# Designing a minibinder against a cold shock protein

The target was a putative bacterial cold shock protein A.

Target sequence: MNIVKRILNKIVNHKYKVMKEGTVKFFNSAKGFGFIKPKDSDEDVFVHQSGLIDEIRENDSVKFTVERGEKGMNAINVKLS

Starting binder sequence: MSEEELRELRKRLLADYLRLYYNKARRLLRGELFEEAARRLVRFFSEPPDDEPVDEERYEERFYEIVREVRQ

Every structure and binding outcome here was predicted, and none was measured.

## The target's aromatic patch and its rim

The first mutant carried L18Y in the binder's helix 1, where leucine had rested against target F33 and F35. Following this substitution, predicted binding was far weaker than for the starting design. No reliable bound structure emerged. Tyrosine may have been too bulky and rigid for a space that suited leucine.

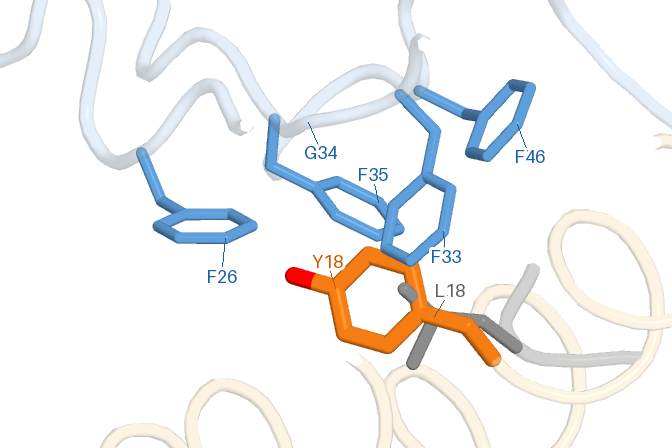
Binder L18Y near target F26, F33 and F35, with the old side chain gray, the new one orange and target residues blue. Throughout, dashed lines are the polar contacts of just the one model drawn; the text goes by what most predictions agree on, which may be fewer bonds.

S46L replaced a serine in binder helix 2 that hydrogen-bonded to target N28. The computed effect on binding, against the starting design, was strongly negative, and the binder's placement became uncertain. Leucine has no hydroxyl to offer N28, and its extra bulk may have compounded the loss.

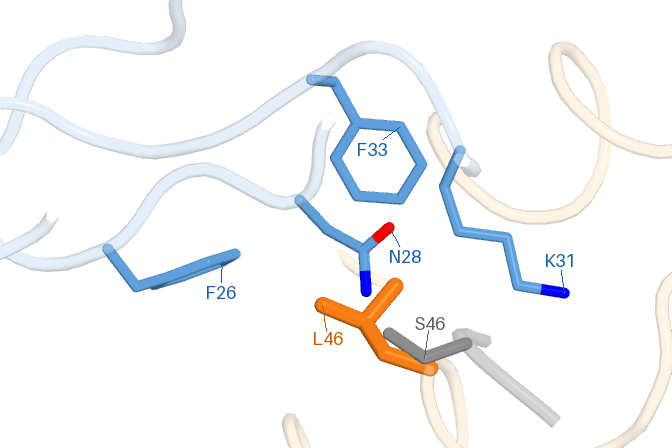
Binder S46L near target F26, N28, K31 and F33.

The next mutant combined K11Y and F34I. Binder K11, in helix 1, had hydrogen-bonded to the backbone of target A30 and lain against target K31, while binder F34, in helix 2, only grazed target K25 and D44. All told, this mutant was predicted to bind far more weakly than the starting design, and it could not be placed reliably. Losing the lysine's hydrogen bond was one plausible cause, but the two effects could not be separated.

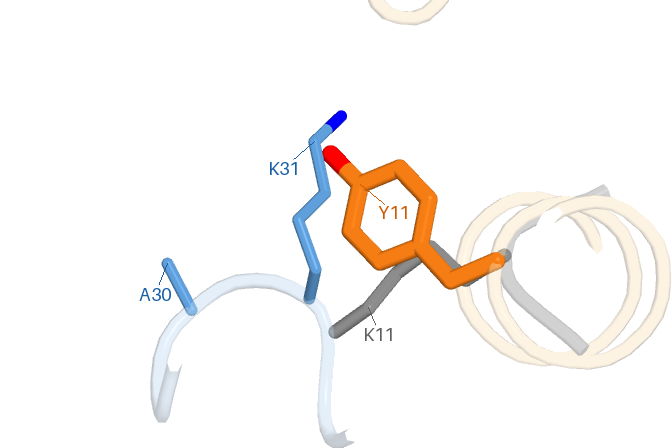
Binder K11Y near target A30 and K31, with the mutant laid onto the earlier design's pose.

Y22F removed a hydroxyl from binder helix 1. The tyrosine had hydrogen-bonded to target K25 and D44 and pressed against target F35 and D44. This mutant came out as a large regression from the starting design in predicted binding, with no dependable complex. Since phenylalanine keeps the ring, the hydroxyl's bonds probably helped hold the binder in position.

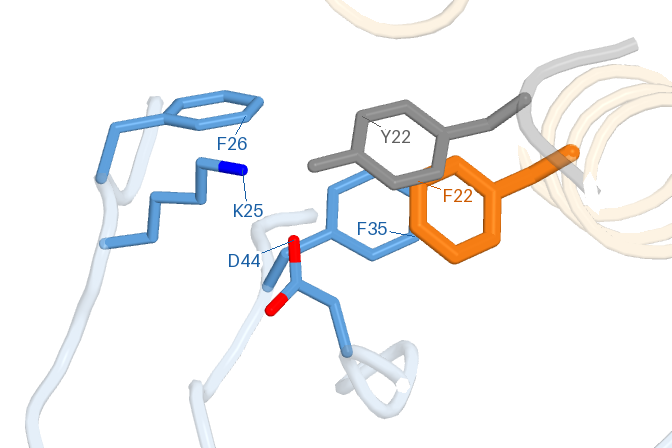
Binder Y22F near target K25, F35 and D44.

## Along the binder's helices

D16Q and L18F came together in helix 1. Binder D16 had formed a salt bridge with target K71, and binder L18 had met target F33 and F35. With both in place, the mutant was expected to bind less well than the starting design. Q16 only brushed K71, while F18 kept the leucine's partners and added target F26. Binder L14 also settled against target K31, but binder R12 lost its packing with target H48. The lost salt bridge, a shift forced by the larger ring, or both could have been responsible.

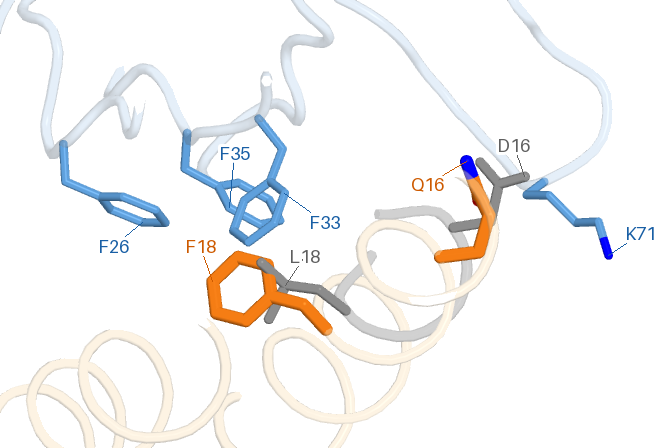
Binder L18F and D16Q near target F26, F33, F35 and K71.

Y22W was paired with K24A, also in helix 1. Binder Y22 had bridged target K25 and D44, whereas binder K24 had no lasting contact with the target. Following these substitutions, predicted binding fell far below that of the starting design, and no trustworthy complex formed. Tryptophan, like phenylalanine, lacks the tyrosine hydroxyl, which suggested the same problem, although K24A may have contributed.

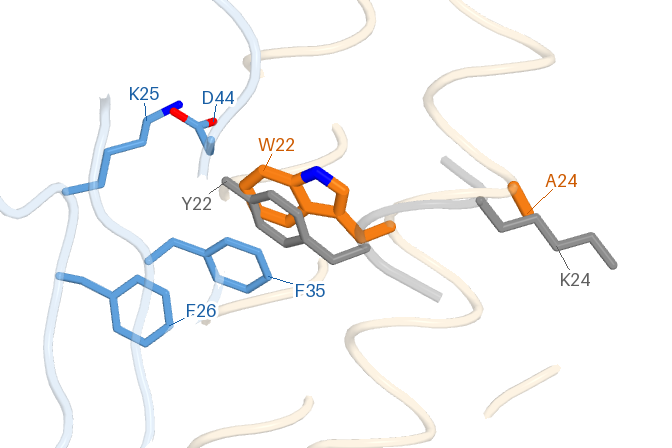
Binder Y22W and K24A, with target K25, F35 and D44.

R39E and F44Y changed two residues in binder helix 2, neither in steady contact with the target. The computed effect on binding was negative relative to the starting design. The new side chains made no steady contact either, so the contacts did not explain the result.

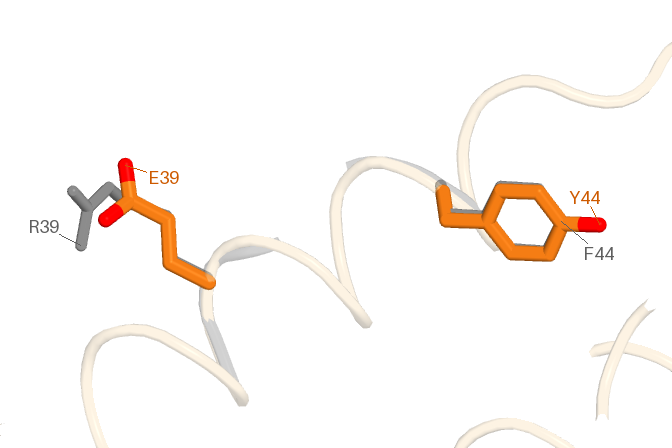
Binder R39E and F44Y, with no target residue close enough to be drawn.

## The early turns of helix 1

K11E reversed the charge of the binder lysine that met the backbone of target A30 and lay against target K31. Overall, this mutant was predicted to bind far more weakly than the starting design. Its position on the target was unresolved. An acid might seem a natural partner for K31, but glutamate cannot donate a hydrogen bond to a backbone carbonyl. Together with the K11Y mutant, this suggested a need for lysine's long, flexible donor.

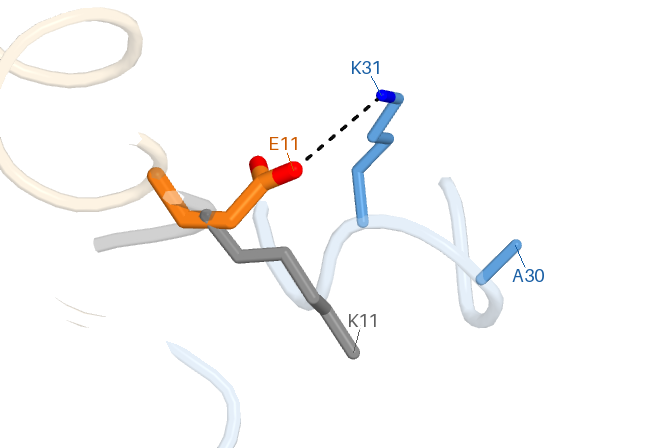
Binder K11E near target A30 and K31.

R12M replaced the binder arginine that both hydrogen-bonded to and leaned on target H48. In predicted binding, it was a step back from the starting design. Methionine made only glancing contact with H48, so a long nonpolar chain apparently could not stand in for arginine's polar tip.

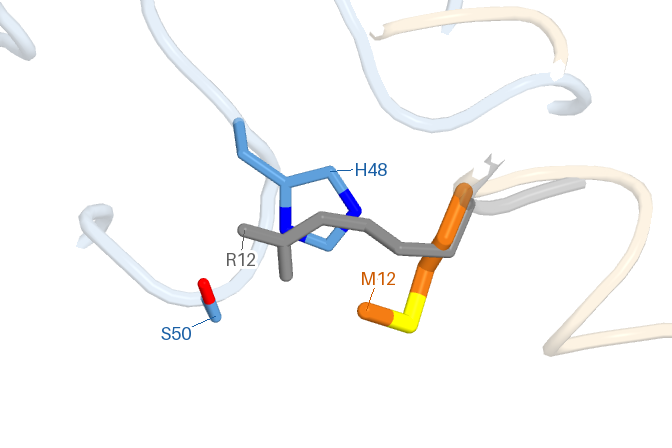
Binder R12M near target H48 and S50.

R12P changed the same partner of target H48, this time alongside A15V, where the binder's alanine had sat against target F33. With these substitutions, the starting design was expected to be the better binder. P12 had no lasting target contact, while V15 reached target F46 as well as F33. Binder R19 gained a hydrogen bond to the backbone of target M73, but binder K11 and R26 lost their packing against target K31 and E43, respectively. Proline probably disturbed the helix besides giving up H48, and valine's own effect remained unknown.

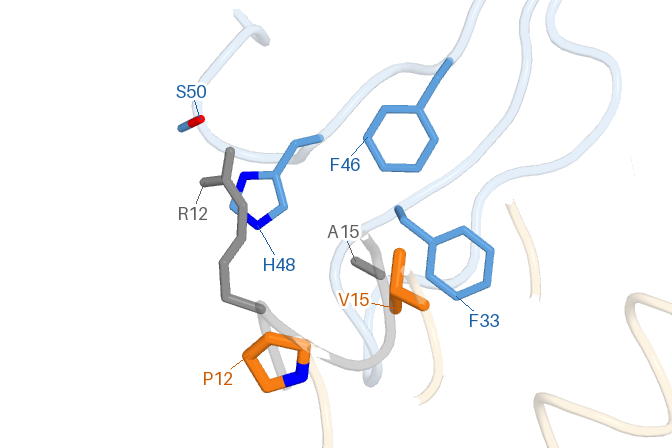
Binder A15V and R12P near target F33, F46 and H48.

## Around target E43 and D44

F34Y added a hydroxyl to the binder ring in helix 2 that skimmed target K25 and D44. Following this substitution, predicted binding was much weaker than for the starting design. Y34 only grazed D44, and binder R26 no longer lay against target E43. The hydroxyl may have unsettled this polar corner, but these small contact changes hardly explained so large a drop.

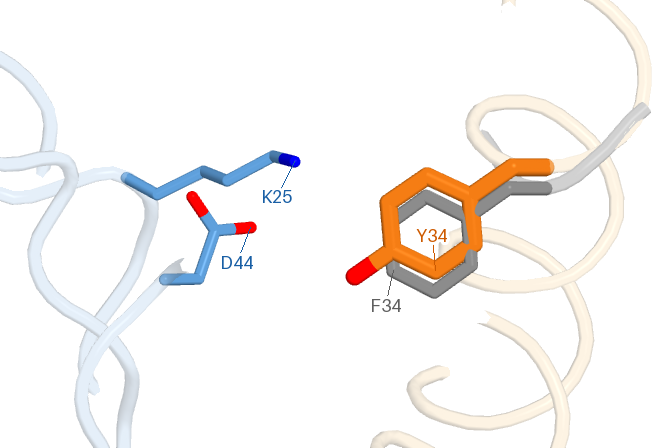
Binder F34Y near target K25 and D44.

R26Q replaced the arginine in binder helix 1 that lay against target E43. The computed effect on binding, against the starting design, was strongly positive. Glutamine kept the contact with E43, nestled against target D44 and hydrogen-bonded to its backbone. Arginine had formed no salt bridge despite the nearby acids, and a shorter, neutral amide seemed to fit the loop more closely. This mutant became the best design so far, and R26Q was carried into all later mutants.

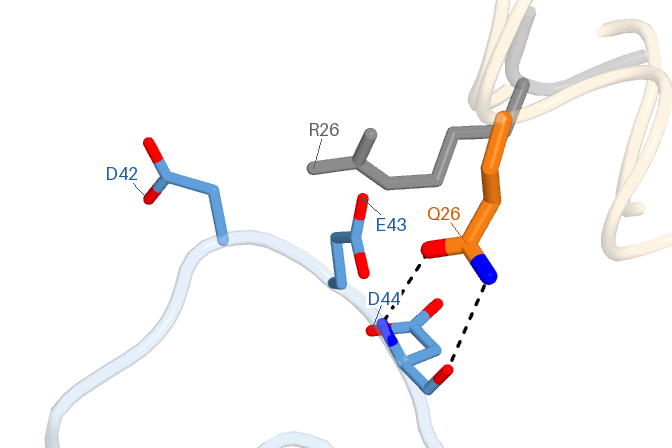
Binder R26Q near target D42, E43 and D44.

## Helix 1 beside target F33 and K31

L18Y was tried again in the Q26 background, replacing the binder leucine that met target F33 and F35. All told, the mutant was predicted to bind far more weakly than the best design so far. This time the complex could be modelled: Y18 touched target F26, F33, G34 and F35, and binder L14 moved against target K31. As in the L18F mutant, broader contact did not mean better predicted binding, perhaps because a ring here displaced the helix.

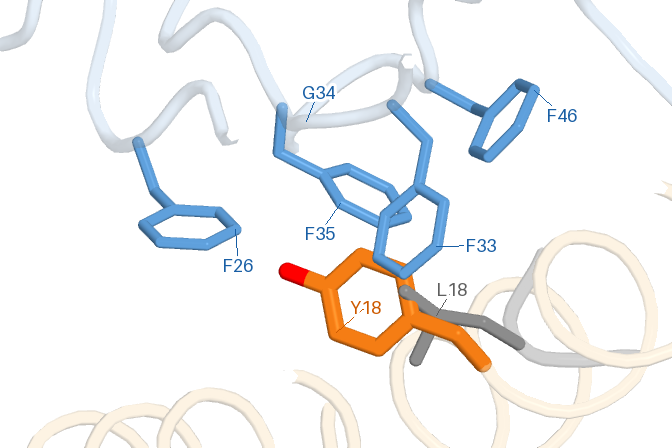
Binder L18Y near target F26, F33, G34 and F35.

L14P altered a residue of binder helix 1 that only brushed target K31. It proved a large regression in predicted binding from the best design so far. P14 had no steady target contact, and although binder A15 gained target F46, binder K11 lost its hold on both target A30 and K31. Proline lacks the backbone NH that a helix needs, so it probably distorted the segment that positioned K11.

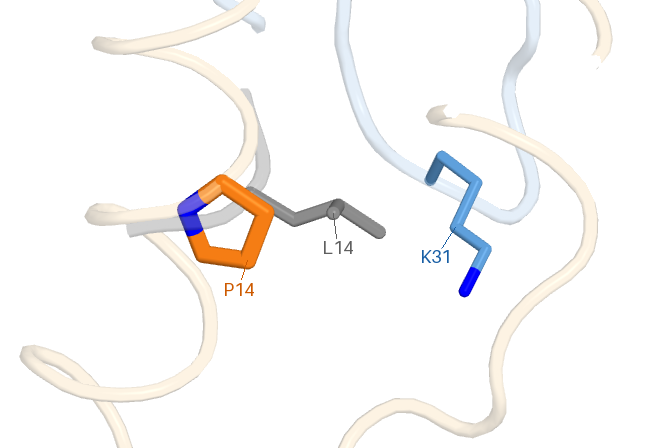
Binder L14P near target K31.

## The polar contacts of helix 1 and the binder's loop

Q26D was combined with D50L. Binder Q26 had fitted against target E43 and D44, bonding to the latter's backbone, and D50, in the binder's loop, had formed a salt bridge with target K31. With both substitutions, the best design so far was expected to remain much the stronger binder. The mutant had no reliable placement. Aspartate brought negative charge to an acidic loop and leucine could not form the salt bridge, so either could have been harmful.

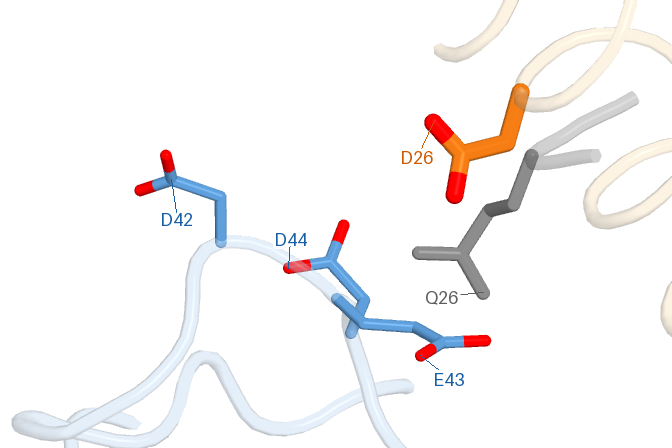
Binder Q26D near target D42, E43 and D44.

Y22F returned with F45Y. Binder Y22 had hydrogen-bonded to target K25 and D44, while binder F45, in helix 2, had lightly touched target K31 and F33. Following these substitutions, predicted binding was far below that of the best design so far, again without a dependable complex. Y22F alone had done as much earlier, so little could be inferred about F45Y.

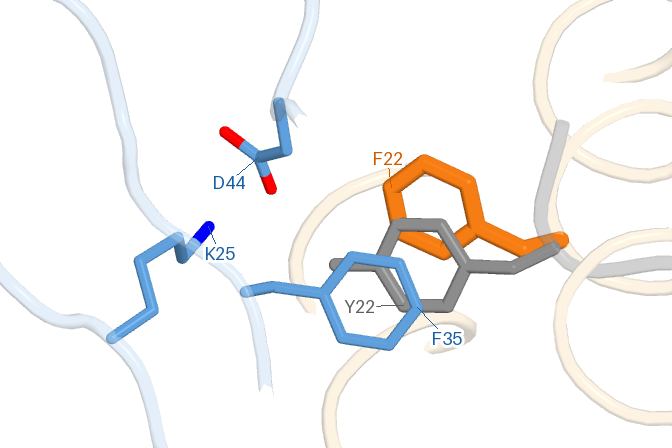
Binder Y22F near target K25, F35 and D44.

R19Q was paired with P48I. Binder R19, in helix 1, had lain against target F46 and K71 and hydrogen-bonded to target N74. P48, in the binder's loop, had bonded to target K31 through its backbone. The computed effect on binding was positive relative to the best design so far, and both substitutions were kept. Q19 preserved those arginine contacts and added a hydrogen bond to the backbone of target M73, while I48 retained the backbone bond. A neutral amide may have sat more comfortably beside the positive K71, but neither substitution was tested alone.

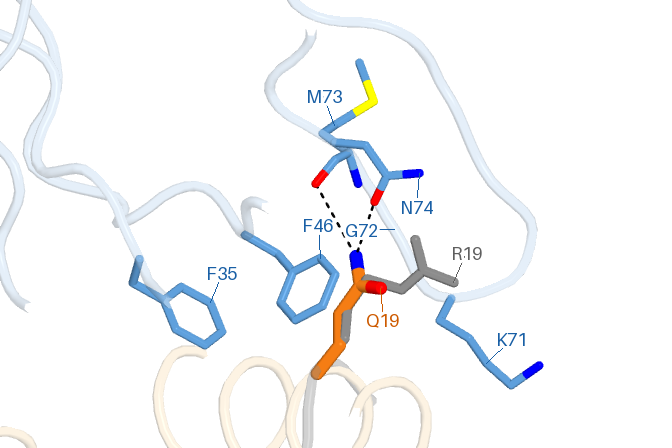
Binder R19Q near target F46, K71, M73 and N74.

## The interface as a whole

The best design overall carried R19Q, R26Q and P48I. It was predicted to bind far better than the starting design, and its interface was modelled with confidence.

Final binder sequence: MSEEELRELRKRLLADYLQLYYNKAQRLLRGELFEEAARRLVRFFSEIPDDEPVDEERYEERFYEIVREVRQ

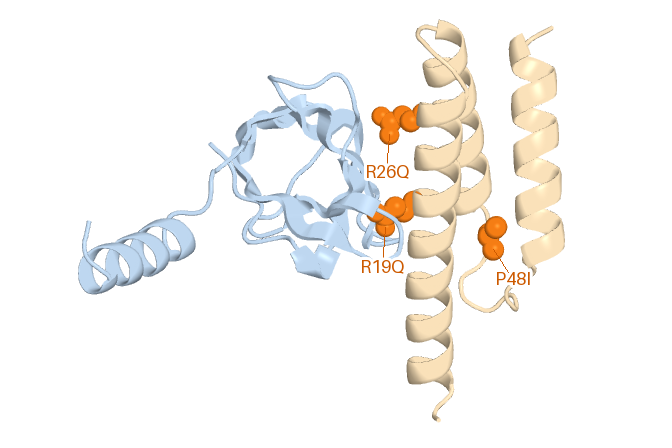
The final complex, with the target pale blue, the binder pale orange and the side chains that differ from the start as orange spheres.

At the center, the predictions favored modest nonpolar side chains on the target's exposed aromatic rings: binder A15 and L18 against target F33 and F35, with leucine preferred to an aromatic residue at position 18. Binder V42, which was never varied, covered target F26.

Around that patch, they favored well-placed polar groups. These were lysine at binder position 11 for the target's A30 backbone, arginine at 12 for target H48, tyrosine at 22 for target K25 and D44, and serine at 46 for target N28. Glutamine at 26, facing target E43 and D44, gave the clearest predicted gain. Glutamine at 19, facing target M73 and N74, was supported only together with I48. The final model also had salt bridges from binder E35 and D50 to target K25 and K31, and a hydrogen bond from binder N23 to the target's K71 backbone.

The predictions argued against proline in helix 1, an acid at position 11 or probably at 26, removing the hydroxyl at 22 or 46, and adding one at 34.